Target, a DinB-like domain-containing protein from the Terrabacteria group (possibly a single domain of it): MLIQELRLIYLREIATLERELALYPDDQSVWTVLPGLPNAGGTLFLHLAGSLQHFFGAVLGKTGYVRNRAAEFSTRDLPRADIQEQLSQARQAVNAAFANIRDVDLEEPFPVVFADEPFSNRLTLLQFSSHLAYHLGQIDFHRRAVTQQHTSANAIDPAGLQEG

Starting nanobody: QVQLQESGGGLVQPGGSLRLSCAASGYTNDNYFDNWVRQAPGEGREWVSGIIPRTGKTYYADSVKGRFTIARDNVKNTLYLLMDSLKSDDTAVYYCARYPIEDEGTNRGYYWGQGTQVTVSS

In silico complex, binder last:
Amino acid sequence: MLIQELRLIYLREIATLERELALYPDDQSVWTVLPGLPNAGGTLFLHLAGSLQHFFGAVLGKTGYVRNRAAEFSTRDLPRADIQEQLSQARQAVNAAFANIRDVDLEEPFPVVFADEPFSNRLTLLQFSSHLAYHLGQIDFHRRAVTQQHTSANAIDPAGLQEG
Amino acid sequence: QVQLQESGGGLVQPGGSLRLSCAASGYTNDNYFDNWVRQAPGEGREWVSGIIPRTGKTYYADSVKGRFTIARDNVKNTLYLLMDSLKSDDTAVYYCARYPIEDEGTNRGYYWGQGTQVTVSS
């Protein structure tokens, strides 16, 4: 029940990231640095994809993904096609992880400890969903500012949570 | 590099007791969360208990609380699970598992033992 609901939220947000990426007009605009902002959209895409592949892929799914967090923040000028590939790999990691998590597992500790206290899988998955939405919002602002377009990516659309 | 080896499993009647041990070899620090996890035949893995060596704080699944006790001997680098009032649904392979404490910029893996069989049967 809750595992299925969380899966729907994560997949919706990843789909929104893909729509945001497609709304940039070229590869260079993704990497435009704006005054007062430490990160361009490209950096945030790579950070989210790396975080998802690490925690859902390597940690929960044992995929063998080796995260290079420093590279998420230092890489520049990656083409959108390569960013899209990273988002596709993150989607696969999320799907695989949620296929193996059961509602009874939600009270168990997440297999990585933050801040010297074990958090449940429930709390950790909620925290990561907030992290995903937070950076999605930053990407949406960056994209609109760079493109000077009001076009919506339909972020947080409840219709994305419907099962047919 | 850490190697984990469980021992102490066996066949026991309902209501009985067992003590499981997990010996760790290799590099040791107190930045891990030491755990017991079990898997019954045809089931997914179920977390049982954990201890943070640095603080001594212990955690238990509701299914075992009051019956099982986790302990760690830091001198011997050995994790224990004392199991009392065993029931047939405690039958499983028991694994020790060491979960890393996350710090920025590192990808430490977590470690698993080979498991020890516990069978509770009349």

The site combines the target's loop from E108 to P118 with a partly helical region from H54 to R69. The nanobody meets the loop with all three CDRs and framework residue W47, and its CDR3 also reaches the second region. Numbering is sequential along each chain and follows no antibody scheme.

Each step makes one edit to the template, the best design so far. All structures here are computed, and every gain, loss or lack of change is likewise an estimate, not a measurement.

## Step 1: E102Y

E102 in CDR3 lies against the target's V112 and F114 and shares a backbone hydrogen bond with V113. With tyrosine here, the design ranks far below the start. It has no reliable modelled placement, so contacts cannot explain the drop.

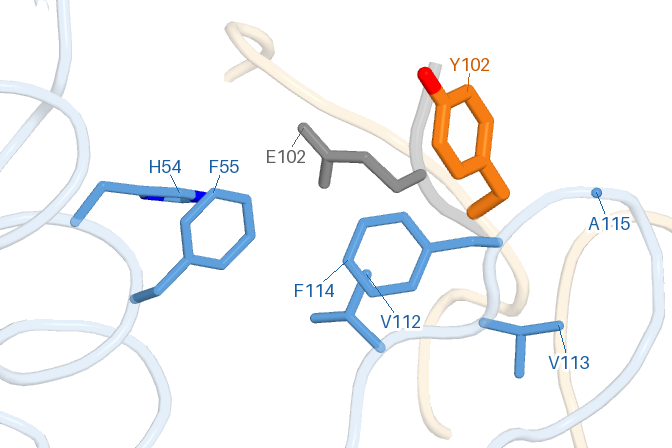
E102Y overlaid on the template's pose near F55, V112 and F114, with the old side chain gray, the new one orange and target residues blue. Each close-up shows one of several predicted models, with close polar atoms joined by dashes; the text goes by what most predictions agree on, which may be fewer bonds.

## Step 2: I101T

Threonine replaces I101, a CDR3 residue touching the target's V113. The edit is predicted to be very damaging. No clear binding mode emerges, possibly because a smaller, polar side chain covers the valine poorly.

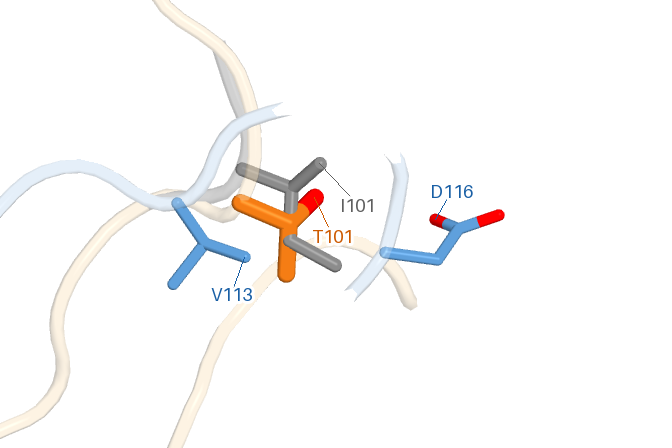
I101T on the template's pose, beside the target's V113 and D116.

## Step 3: I52R

In CDR2, I52 rests on the target's P118. The arginine variant underperforms badly in silico. Its position on the target is uncertain, but a long, charged side chain probably suits this nonpolar contact poorly.

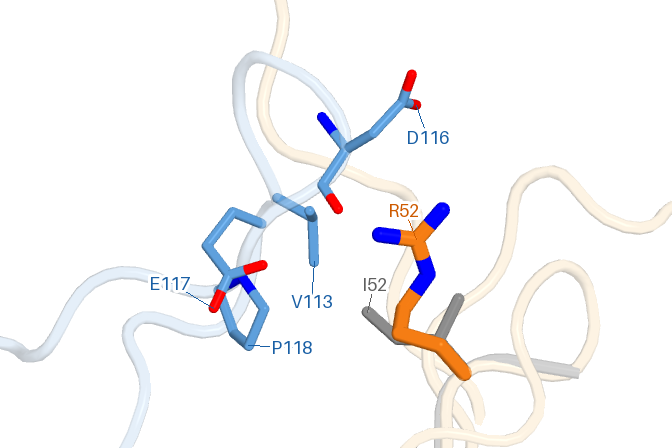
I52R superimposed on the template near target residues V113 and D116 to P118.

## Step 4: Y99L

This edit puts leucine in place of Y99, which sits in CDR3 against the target's P111. The variant is expected to be a much weaker binder and has no dependable pose. Aromatic rings stack well on proline, and leucine may be unable to supply that flat surface.

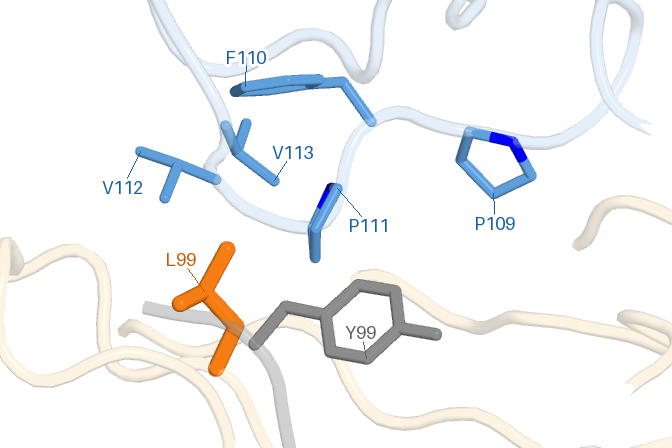
Y99L laid onto the template's pose along target residues P109 to V113.

## Step 5: Y59F

Y59 in CDR2 hydrogen-bonds to the target's E117 and touches P118. Changing it to phenylalanine lowers the ranking and leaves the modelled complex uncertain. Only the hydroxyl is removed, which suggests that its hydrogen bond helps this template.

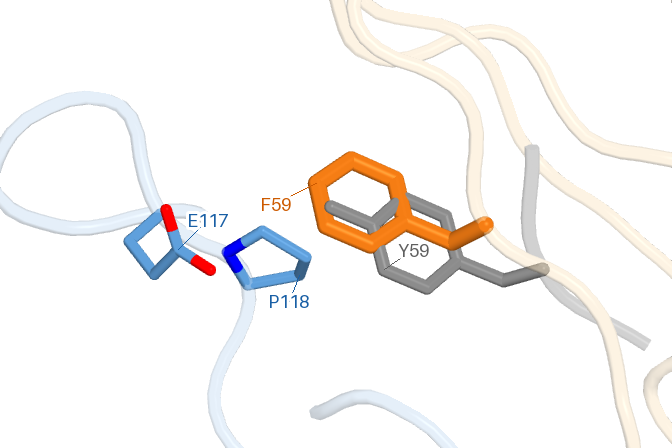
Y59F with the target's E117 and P118.

## Step 6: T106D

T106, a CDR3 residue with no consistent target contact, becomes aspartate. The design ranks far lower and cannot be placed with confidence. No lost contact accounts for this, though the added charge might disturb the shape of CDR3.

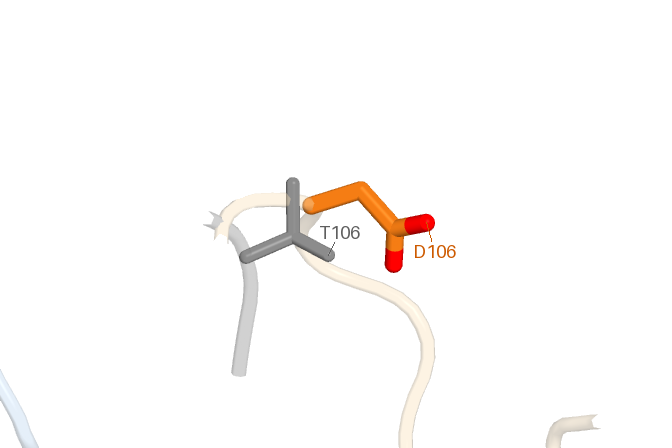
T106D on the template's pose, with no target residue near enough to draw.

## Step 7: I101F

Phenylalanine takes the place of I101, next to the target's V113. In silico, this variant falls far short of the template. Its contacts are unresolved, but hydrophobicity alone seems insufficient here, and the ring may be too bulky.

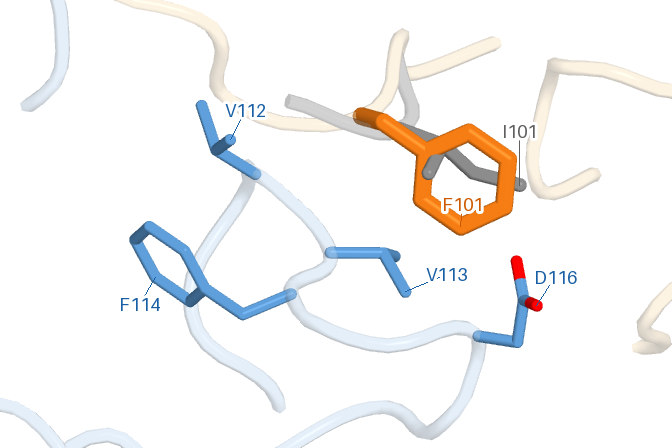
I101F overlaid on the template near target residues V112 to F114 and D116.

## Step 8: Y59I

Y59, the partner of the target's E117 and P118, is changed to isoleucine. Predicted binding is much weaker, and no trustworthy pose results. The drop exceeds that for phenylalanine, suggesting that the ring contributes as well as the hydroxyl.

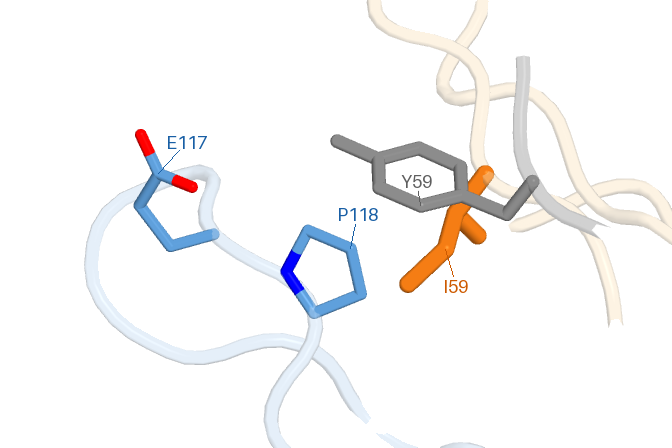
Y59I beside the target's E117 and P118.

## Step 9: I101H

Histidine is substituted for I101 at the contact with the target's V113. The variant ranks far lower, with no settled placement. Since threonine, phenylalanine and histidine all fare poorly, the position appears to need both the shape and the nonpolar character of isoleucine.

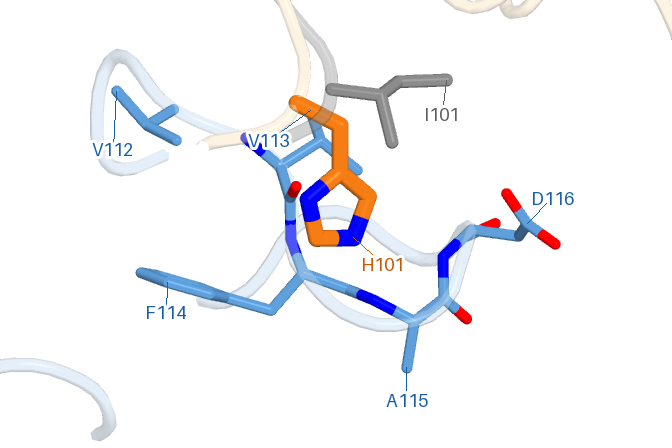
I101H on the template's pose, along target residues V112 to D116.

## Step 10: G109V

G109 in CDR3 makes no lasting contact with the target. The valine variant outperforms the start in silico and becomes the template. V109 touches the target's A58, while the binder's I52 loses its contact with P118. A small nonpolar side chain probably helps by covering helix surface that glycine leaves bare, and it may also stiffen CDR3.

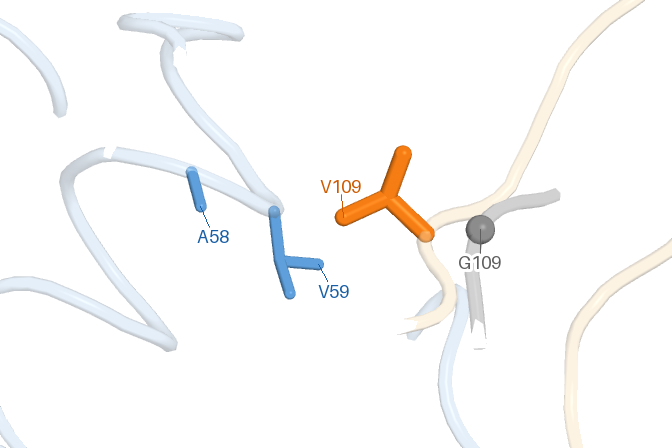
G109V next to the target's A58 and V59.

## Step 11: I101T

With V109 in place, threonine is tried at I101, the neighbor of the target's V113. The edit is again predicted to be highly damaging, and the pose is unreliable. The added helix contact apparently cannot make up for losing isoleucine.

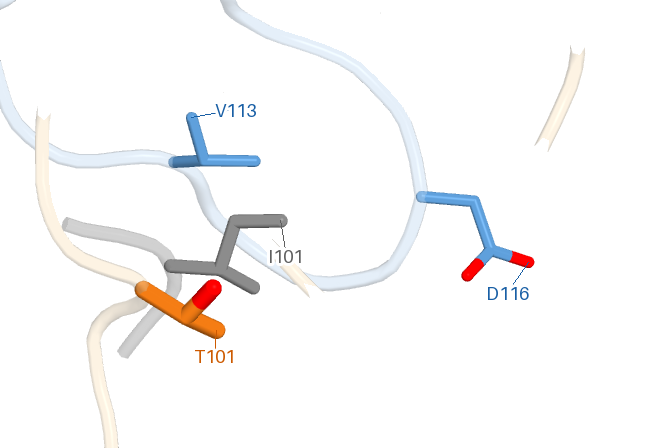
I101T with the target's V113 and D116.

## Step 12: E102Y

In the current template, E102 touches the target's F114 and bonds to V113 backbone to backbone. With tyrosine, the design is expected to be a much stronger binder, and the edit is carried forward.

Y102 keeps both interactions and adds the target's F55 and V112, while the binder's E104 gains contact with R69. The ring plausibly bridges hydrophobic residues of the helix and the loop. The same edit ranks far lower in step 1, and the two backgrounds differ only at position 109. Its predicted benefit therefore depends on V109, which may hold CDR3 where the ring can fit.

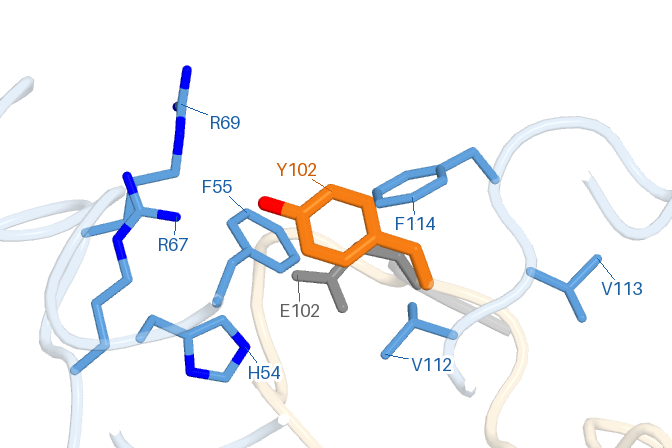
E102Y among target residues including F55, R69, V112 and F114.

## Step 13: P100N

P100 in CDR3, whose backbone hydrogen-bonds to that of the target's V113, becomes asparagine. The result ranks far below the template and lacks a convincing pose. Proline's rigidity may be what sets up this stretch for backbone pairing.

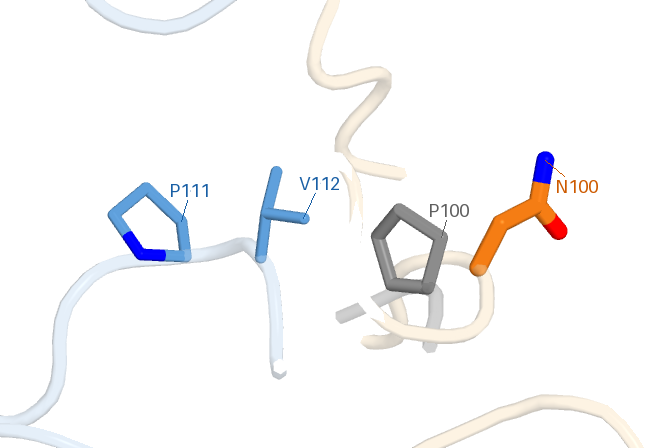
P100N superimposed on the template by the target's P111 and V112.

## Step 14: Y110P

Y110 in CDR3 contacts the target's K62 and P111 and makes a backbone hydrogen bond to K62. Proline here is predicted to be advantageous, and it joins V109 and Y102 in the template.

P110 sits against the target's V59 and P111, giving up the K62 interactions. Elsewhere, the binder's P100 gains contact with V112 and its framework W112 meets K62, while V109 loses a contact with V59. Framework R45 also comes near the like-charged K62. Proline may fix CDR3 in a favorable shape, although so many shifts make the cause hard to isolate.

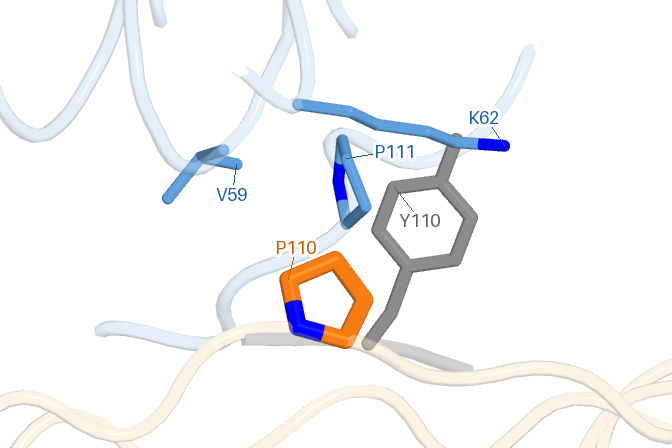
Y110P with the target's V59, K62 and P111.

## Step 15: N107W

Tryptophan replaces N107, which lies in CDR3 against the target's H54 and R67. The variant underperforms in silico. W107 retains those neighbors and also reaches F55 and R69, so wider contact does not ensure a better ranking. The large ring might crowd the binder's Y102 and E104, which already use those two residues.

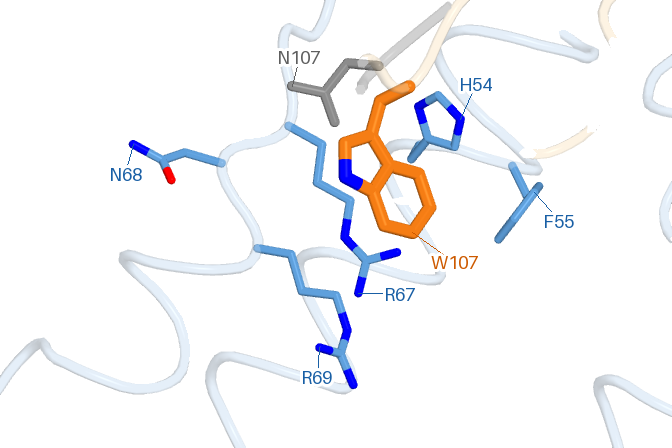
N107W near target residues H54, F55 and R67 to R69.

## Step 16: P100I

P100 now touches the target's V112 as well as bonding to the V113 backbone. Isoleucine at this position ranks far lower. It adds a backbone hydrogen bond to the target's P111 but loses the V112 contact, perhaps reflecting a less favorable loop shape without the proline ring.

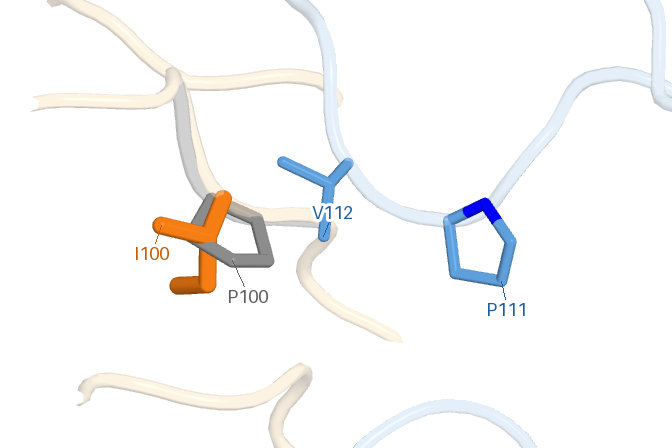
P100I beside the target's P111 and V112.

## Step 17: K57R

K57 in CDR2 lies against the target's E117 and forms a salt bridge with it. Arginine is predicted to be tolerated, ranking about the same, and the template keeps lysine. R57 makes the same interactions, so the positive charge probably matters more than which residue supplies it.

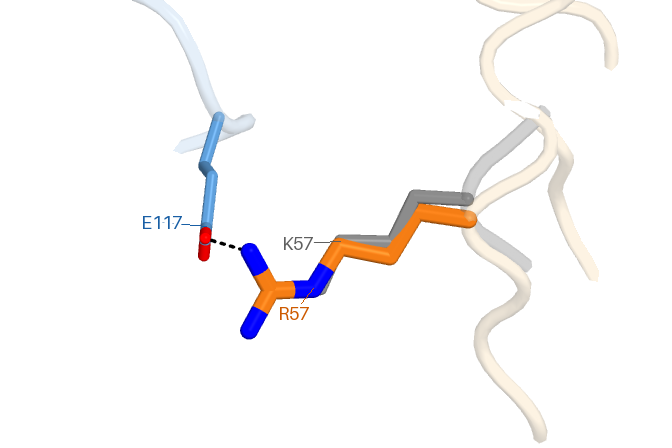
K57R with the target's E117.

## Step 18: P100V

Valine is tried at P100, the partner of the target's V112 and V113. This design is expected to be a weaker binder and is not kept. V100 preserves both interactions, and the binder's Y99 gains contact with P109, so the contacts do not explain the decline. All three replacements for P100 remove its backbone constraint, a likely shared cost.

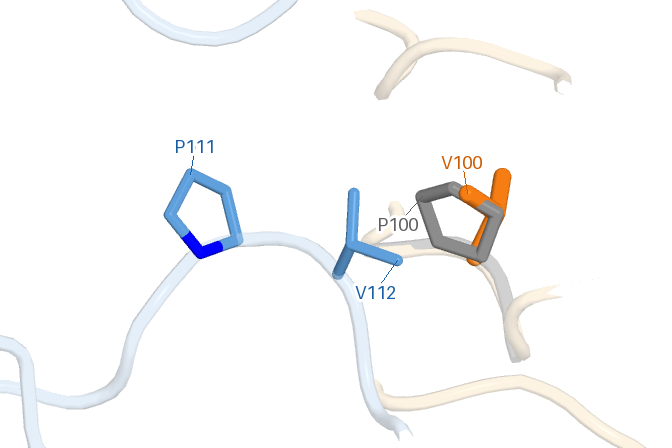
P100V next to the target's P111 and V112.

## The resulting design

The best design overall carries G109V, E102Y and Y110P and ranks far above the start, with a confidently predicted interface: QVQLQESGGGLVQPGGSLRLSCAASGYTNDNYFDNWVRQAPGEGREWVSGIIPRTGKTYYADSVKGRFTIARDNVKNTLYLLMDSLKSDDTAVYYCARYPIYDEGTNRVPYWGQGTQVTVSS

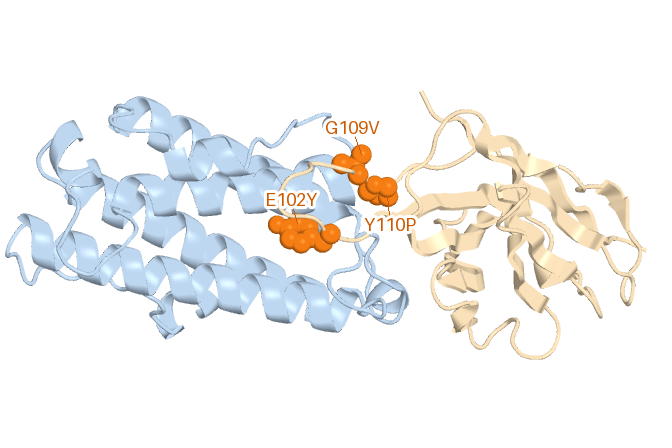
The whole final complex, with the target pale blue, the binder pale orange and side chains that differ from the start as orange spheres.

## What the target favors

The predictions favor a CDR3 that pairs its backbone with the target's V113 and covers the nonpolar residues around it. That means an aromatic Y99 on P111, a rigid P100 beside V112 and an aliphatic I101 on V113. Compact, nonpolar V109 and P110 suit the helix at A58 and V59. With V109 present, tyrosine is strongly favored at 102, between the target's F55, V112 and F114.

Around this core, the models favor tyrosine at binder position 59, by the target's P118, and accept lysine or arginine at 57, opposite E117. The binder's F33 and W47 also cover the target loop, and E104 forms a salt bridge with R69, though no step tests these three.

The edits to avoid, on these predictions, are replacements for P100 or I101, loss of the ring at 59 or 99, loss of the hydroxyl at 59, arginine at 52, aspartate at 106 and tryptophan at 107. Most are judged in only one background, and position 102 shows that another edit can reverse such a result.